The target is an antirestriction protein from Desulfovibrio piger: MQIKDSIVAREAMMTSIIKHFGEVAPMVEHNVFSWMNFLSEDYDGGMWDYHELSNGGFYMTPPAGMYKVHQKGNMFCEVISAQLAGIIATYFSLYSLSLRDYEDAEFYYKYICLLNEYIDQLDPKSRKLVLSALD

The starting binder is a 69-residue minibinder: MATYEEVYEMVKAGVDWESLSSEEQDELIEELRQLFREIAAKDDFTEEDNEVFNKARKLFRAILRSQLQ

The target site is mostly helical, with nonpolar Met14, Ile17, Ile18, Ala25, Pro26, Met27 and Phe33, polar Glu29 and His30, and loop residues Gly22 and Glu23. Structures and outcomes here are all computed, so experiments might tell a different story.

Each design mutates the template, the best binder so far. The first template is the starting binder, which has no reliable placement on the target.

## Design 1

Does lysine in place of binder Arg33, with proline in place of Asp49, enhance affinity over the template?

Prediction: No, affinity is diminished. Neither binder docks reliably, so contacts cannot explain it, though proline may strain helix 3.

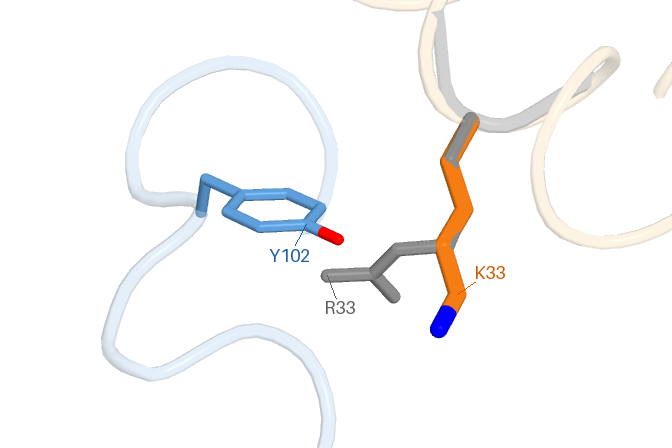
Lysine in place of Arg33 near target Tyr102, the old binder overlaid on the new pose, with the old side chain gray, the new orange and target residues blue. Each close-up shows one of several predicted models, with close polar atoms joined by dashes; the description keeps to bonds found in a majority of the models.

## Design 2

Would arginine in place of Phe36, with leucine in place of Phe60, hurt the binder's grip?

Prediction: Yes, it would weaken binding. Helices 2 and 3 each lose an aromatic ring, and the binder's position remains uncertain.

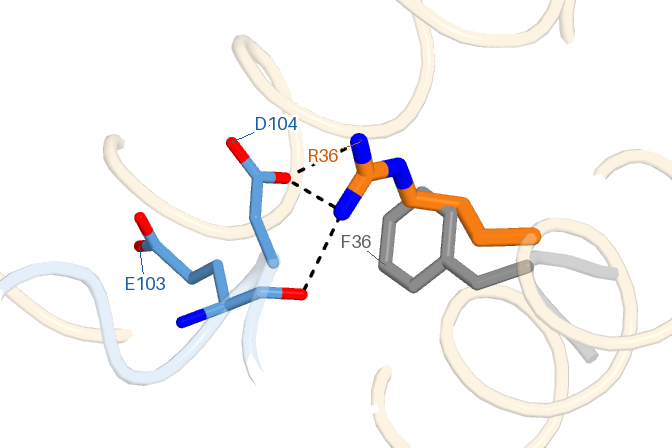
Arginine in place of Phe36 near target Glu103 and Asp104, the old binder overlaid.

## Design 3

Should alanine in place of Leu64, with glutamate in place of Arg65, bind worse than the template?

Prediction: Yes, worse. Helix 3 loses nonpolar bulk and has a charge reversed, but there are no trustworthy contacts to compare.

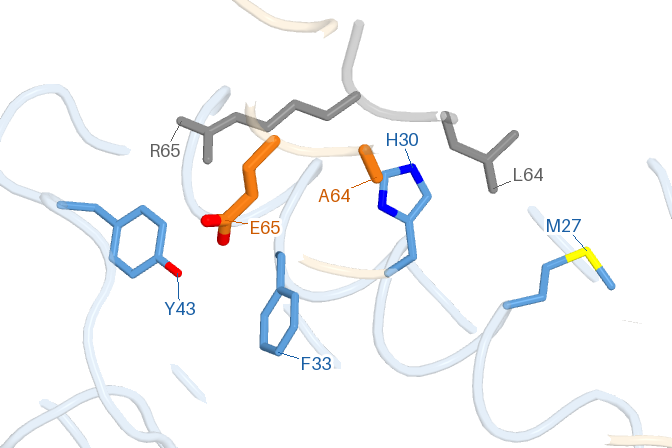
Alanine and glutamate in place of Leu64 and Arg65, with target Met27, His30, Phe33 and Tyr43.

## Design 4

Does glutamate in place of Arg37, with valine in place of Phe60, give better affinity?

Prediction: No, poorer affinity. A charge flips in helix 2 and a side chain shrinks in helix 3, with docking still unresolved.

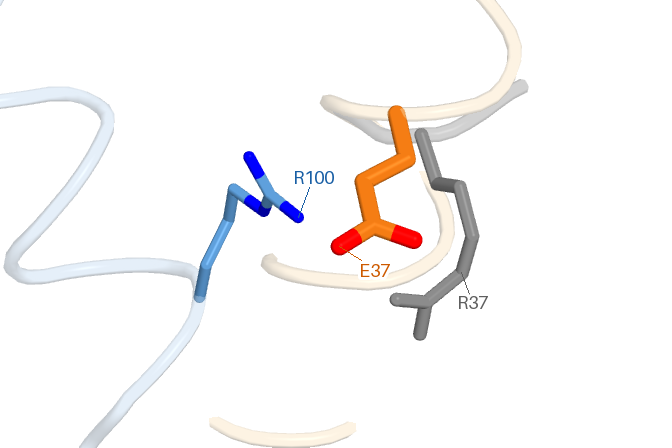
Glutamate in place of Arg37 near target Arg100, the old binder overlaid.

## Design 5

Does methionine in place of Phe53, with asparagine in place of Arg57, enhance affinity?

Prediction: No, it is diminished. Helix 3 gives up a ring and a positive charge, and again no dependable pose offers an explanation.

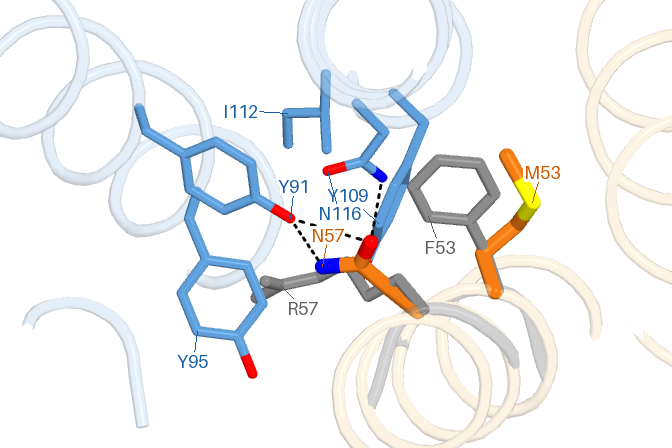
Methionine and asparagine in place of Phe53 and Arg57 near target Tyr91, Tyr95 and Tyr109, the old binder overlaid.

## Design 6

Would histidine in place of Phe45, with tyrosine in place of Phe53, hurt the grip?

Prediction: No, it would improve it greatly, and the binder now takes a definite position. His45, in a loop, rests against target Met14. Tyr53, in helix 3, covers target Met14, Ile18 and Pro26, a nonpolar patch that plausibly suits a broad ring. Neither mutation can be credited alone, and both carry forward in the new template.

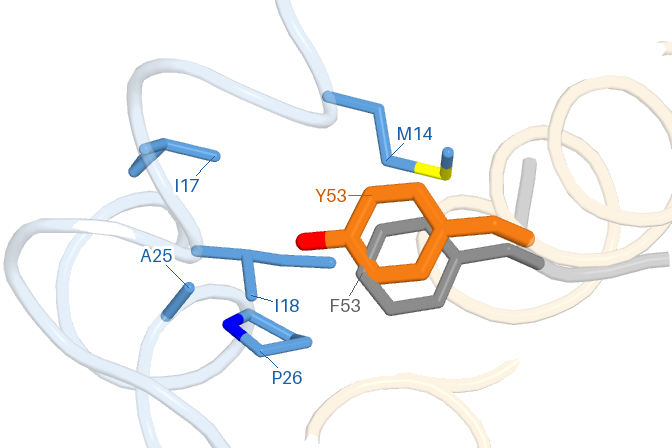
Tyrosine in place of Phe53, with target Met14, Ile18 and Pro26.

## Design 7

Should valine in place of Leu64, with histidine in place of Arg65, bind worse than this template?

Prediction: Yes, far worse, and the placement becomes uncertain. In the template, Leu64 lies against target Met27 and His30, while Arg65 only grazes His30. Valine may be too short to fill leucine's space.

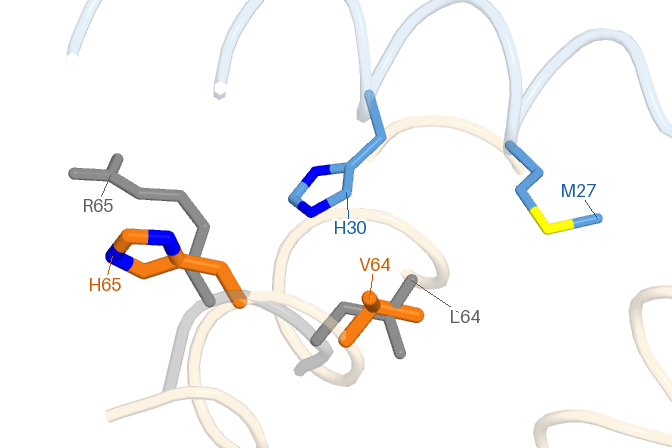
Valine and histidine in place of Leu64 and Arg65, with target Met27 and His30.

## Design 8

Does lysine in place of Arg57, with isoleucine in place of Leu64, give better affinity?

Prediction: No, much poorer affinity. Lys57 keeps the salt bridge to target Glu29 but loses arginine's packing against Pro26 and Glu29. Ile64 still meets target His30 but not Met27. Binder Arg61 also loses hydrogen bonds to the target's His30 backbone and Ser34, though Arg65 settles against His30. Shape seems to matter even when charge and nonpolar character are preserved.

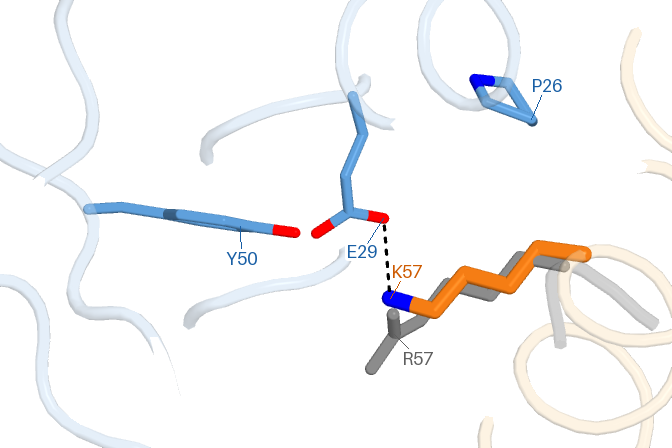
Lysine in place of Arg57, with target Pro26, Glu29 and Tyr50.

## Design 9

Does tyrosine in place of both Arg57 and Phe60 enhance affinity?

Prediction: No, it is greatly diminished, with no clear docking. Tyrosine cannot reproduce Arg57's salt bridge to target Glu29. Phe60 sits on target Pro26 and Met27, where an added hydroxyl may be hard to accommodate.

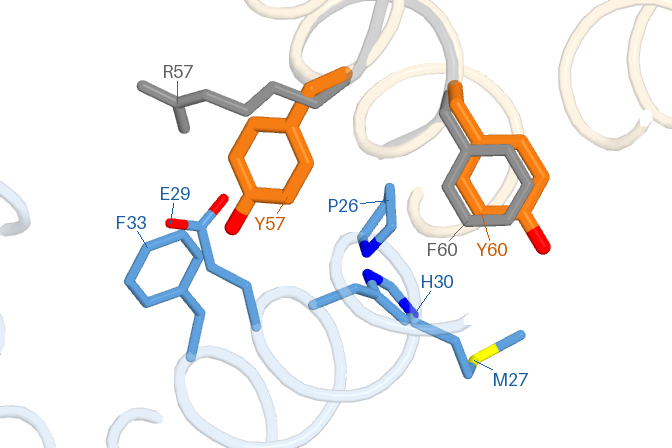
Tyrosine in place of Arg57 and Phe60 on the template's pose, with target Pro26, Met27 and Glu29.

## Design 10

Would isoleucine in place of Phe36, with tyrosine in place of Asp49, hurt the grip?

Prediction: Yes, it would weaken binding sharply and unsettle the pose. Phe36 reaches from helix 2 to target Glu23 and Pro26, which isoleucine may cover less well. Asp49 only brushes target Met14, and a bulky ring there might crowd the interface.

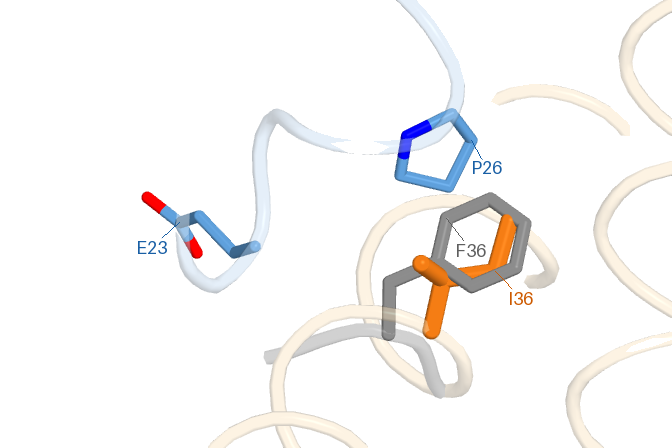
Isoleucine in place of Phe36 on the template's pose, with target Glu23 and Pro26.

## Design 11

Should valine in place of both Arg33 and Tyr53 bind worse?

Prediction: Yes, far worse, without a reliable placement. Arg33 has only marginal contact with target Met27, so the likelier cause is that valine cannot span target Met14, Ile18 and Pro26 as Tyr53 does.

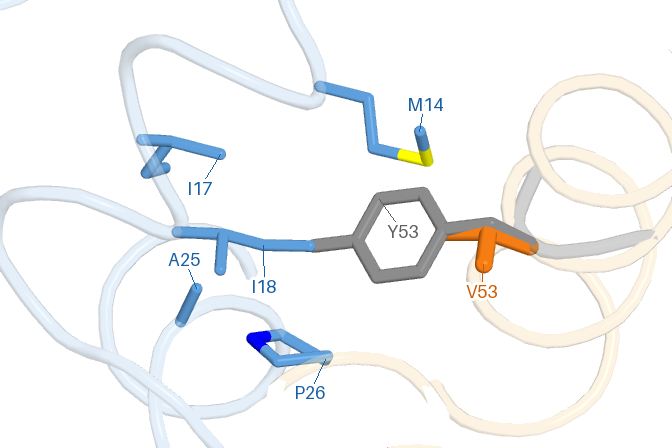
Valine in place of Tyr53 on the template's pose, with target Met14, Ile18 and Pro26.

## Design 12

Does histidine in place of Tyr53, with glutamine in place of Arg57, give better affinity?

Prediction: No, far poorer, and the docking is in doubt. Histidine offers the target's nonpolar patch a smaller, more polar ring, and neutral glutamine cannot form the salt bridge to target Glu29. Either could be responsible.

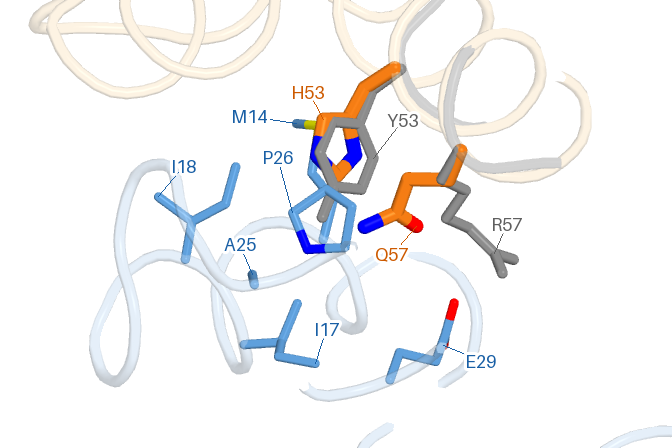
Histidine and glutamine in place of Tyr53 and Arg57 on the template's pose, with target Met14, Ile18, Pro26 and Glu29.

## Design 13

Does isoleucine in place of Tyr53, with asparagine in place of Arg61, enhance affinity?

Prediction: No, it drops steeply, leaving no settled pose. The template's Arg61 hydrogen-bonds to target His30 and Ser34 and leans on His30 and Phe33. Asparagine may fall short of these, while isoleucine lacks tyrosine's flat face.

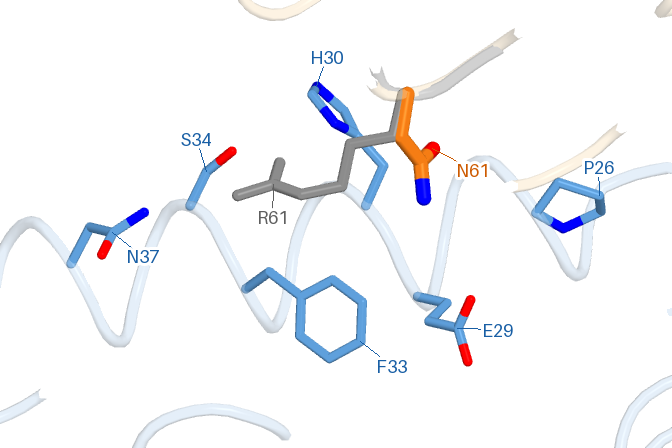
Asparagine in place of Arg61 on the template's pose, with target His30, Phe33 and Ser34.

## Design 14

Would asparagine in place of Arg57, with leucine in place of Phe60, hurt the grip?

Prediction: Yes, severely, and the binder's position turns uncertain. Asparagine lacks the charge to pair with target Glu29, and leucine probably covers less of target Pro26 and Met27 than Phe60 does.

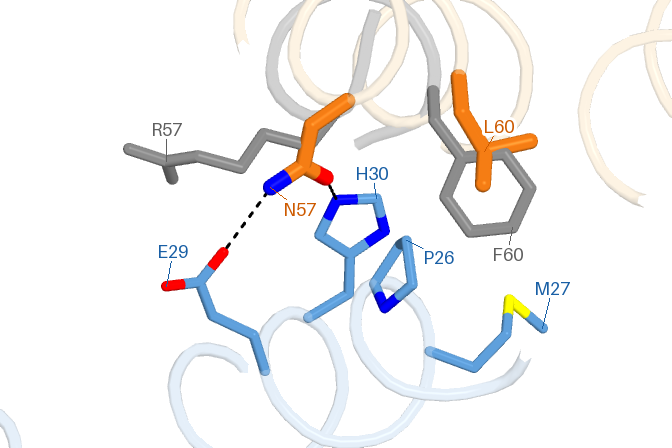
Asparagine and leucine in place of Arg57 and Phe60, with target Pro26, Met27 and Glu29.

## Design 15

Should phenylalanine in place of Tyr53, with glutamine in place of Arg61, bind worse?

Prediction: No, about the same. Phe53 covers the same target residues as tyrosine, suggesting that the ring matters more than the hydroxyl. Gln61 gives up arginine's hydrogen bonds and its contact with target Phe33, but bonds to the target's Pro26 backbone and Glu29 while staying against His30. Binder Asn54 and Arg57 gain contact with target Met14 as His45 loses it. The template stays unchanged.

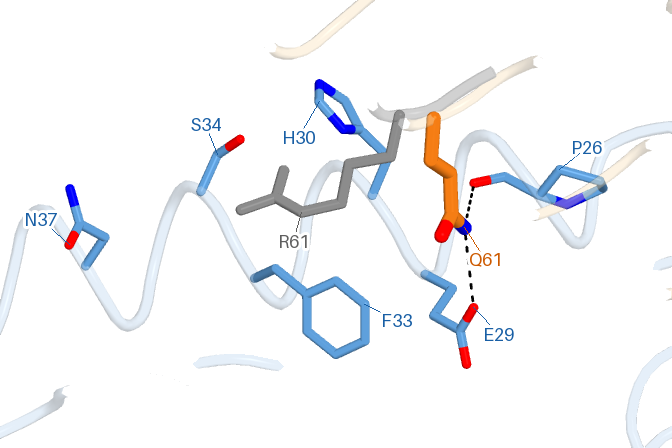
Glutamine in place of Arg61, with target Pro26, Glu29, His30 and Ser34.

## Design 16

Does valine in place of Asn50, with glutamine in place of Arg61, give better affinity?

Prediction: Yes, better affinity. Both asparagine and valine contact target Met14, but nonpolar valine is plausibly the better match for methionine. Gln61 again trades arginine's hydrogen bonds for ones to the target's Pro26 backbone and Glu29. Design 15 hints that valine contributes, but it also differs at position 53, so the credit stays shared. Both mutations are kept.

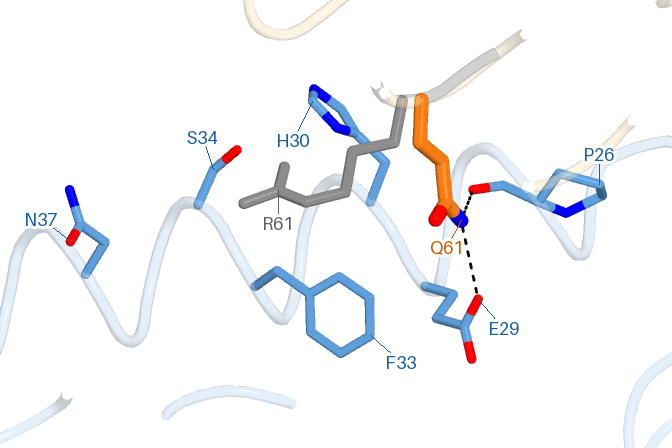
Glutamine in place of Arg61, with target Pro26, Glu29, His30 and Phe33.

## What the target wants

Design 16, carrying His45, Val50, Tyr53 and Gln61, is the best overall, with a confidently modelled interface and far better predicted binding than the start: MATYEEVYEMVKAGVDWESLSSEEQDELIEELRQLFREIAAKDDHTEEDVEVYNKARKLFQAILRSQLQ

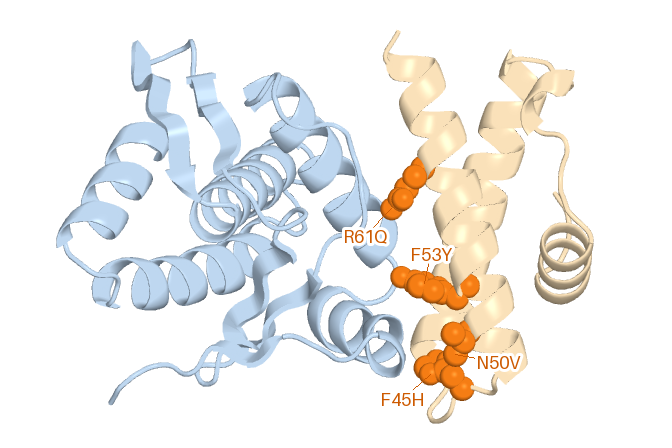
The final complex, target pale blue and binder pale orange, with side chains that differ from the start as orange spheres.

The predictions favor nonpolar cover centered on binder helix 3: tyrosine or phenylalanine at 53 over target Met14, Ile18 and Pro26, with His45 and Val50 also against Met14. They favor Phe60 on target Pro26 and Met27, and Leu64 on Met27 and His30. Target Glu29 is served by a salt bridge from Arg57 and a hydrogen bond from Gln61, though arginine at 61 also forms a polar network. From helix 2, Phe36 meets target Glu23 and Pro26, Arg37 forms a salt bridge with Glu23, and small Ala40 lies against Gly22.

The predictions disfavor replacing Arg57, even with lysine, putting valine or isoleucine at 64, using smaller side chains at 36, 53 or 60, and placing tyrosine at 60. Every mutation comes paired with another, so these warnings are inferences about individual positions.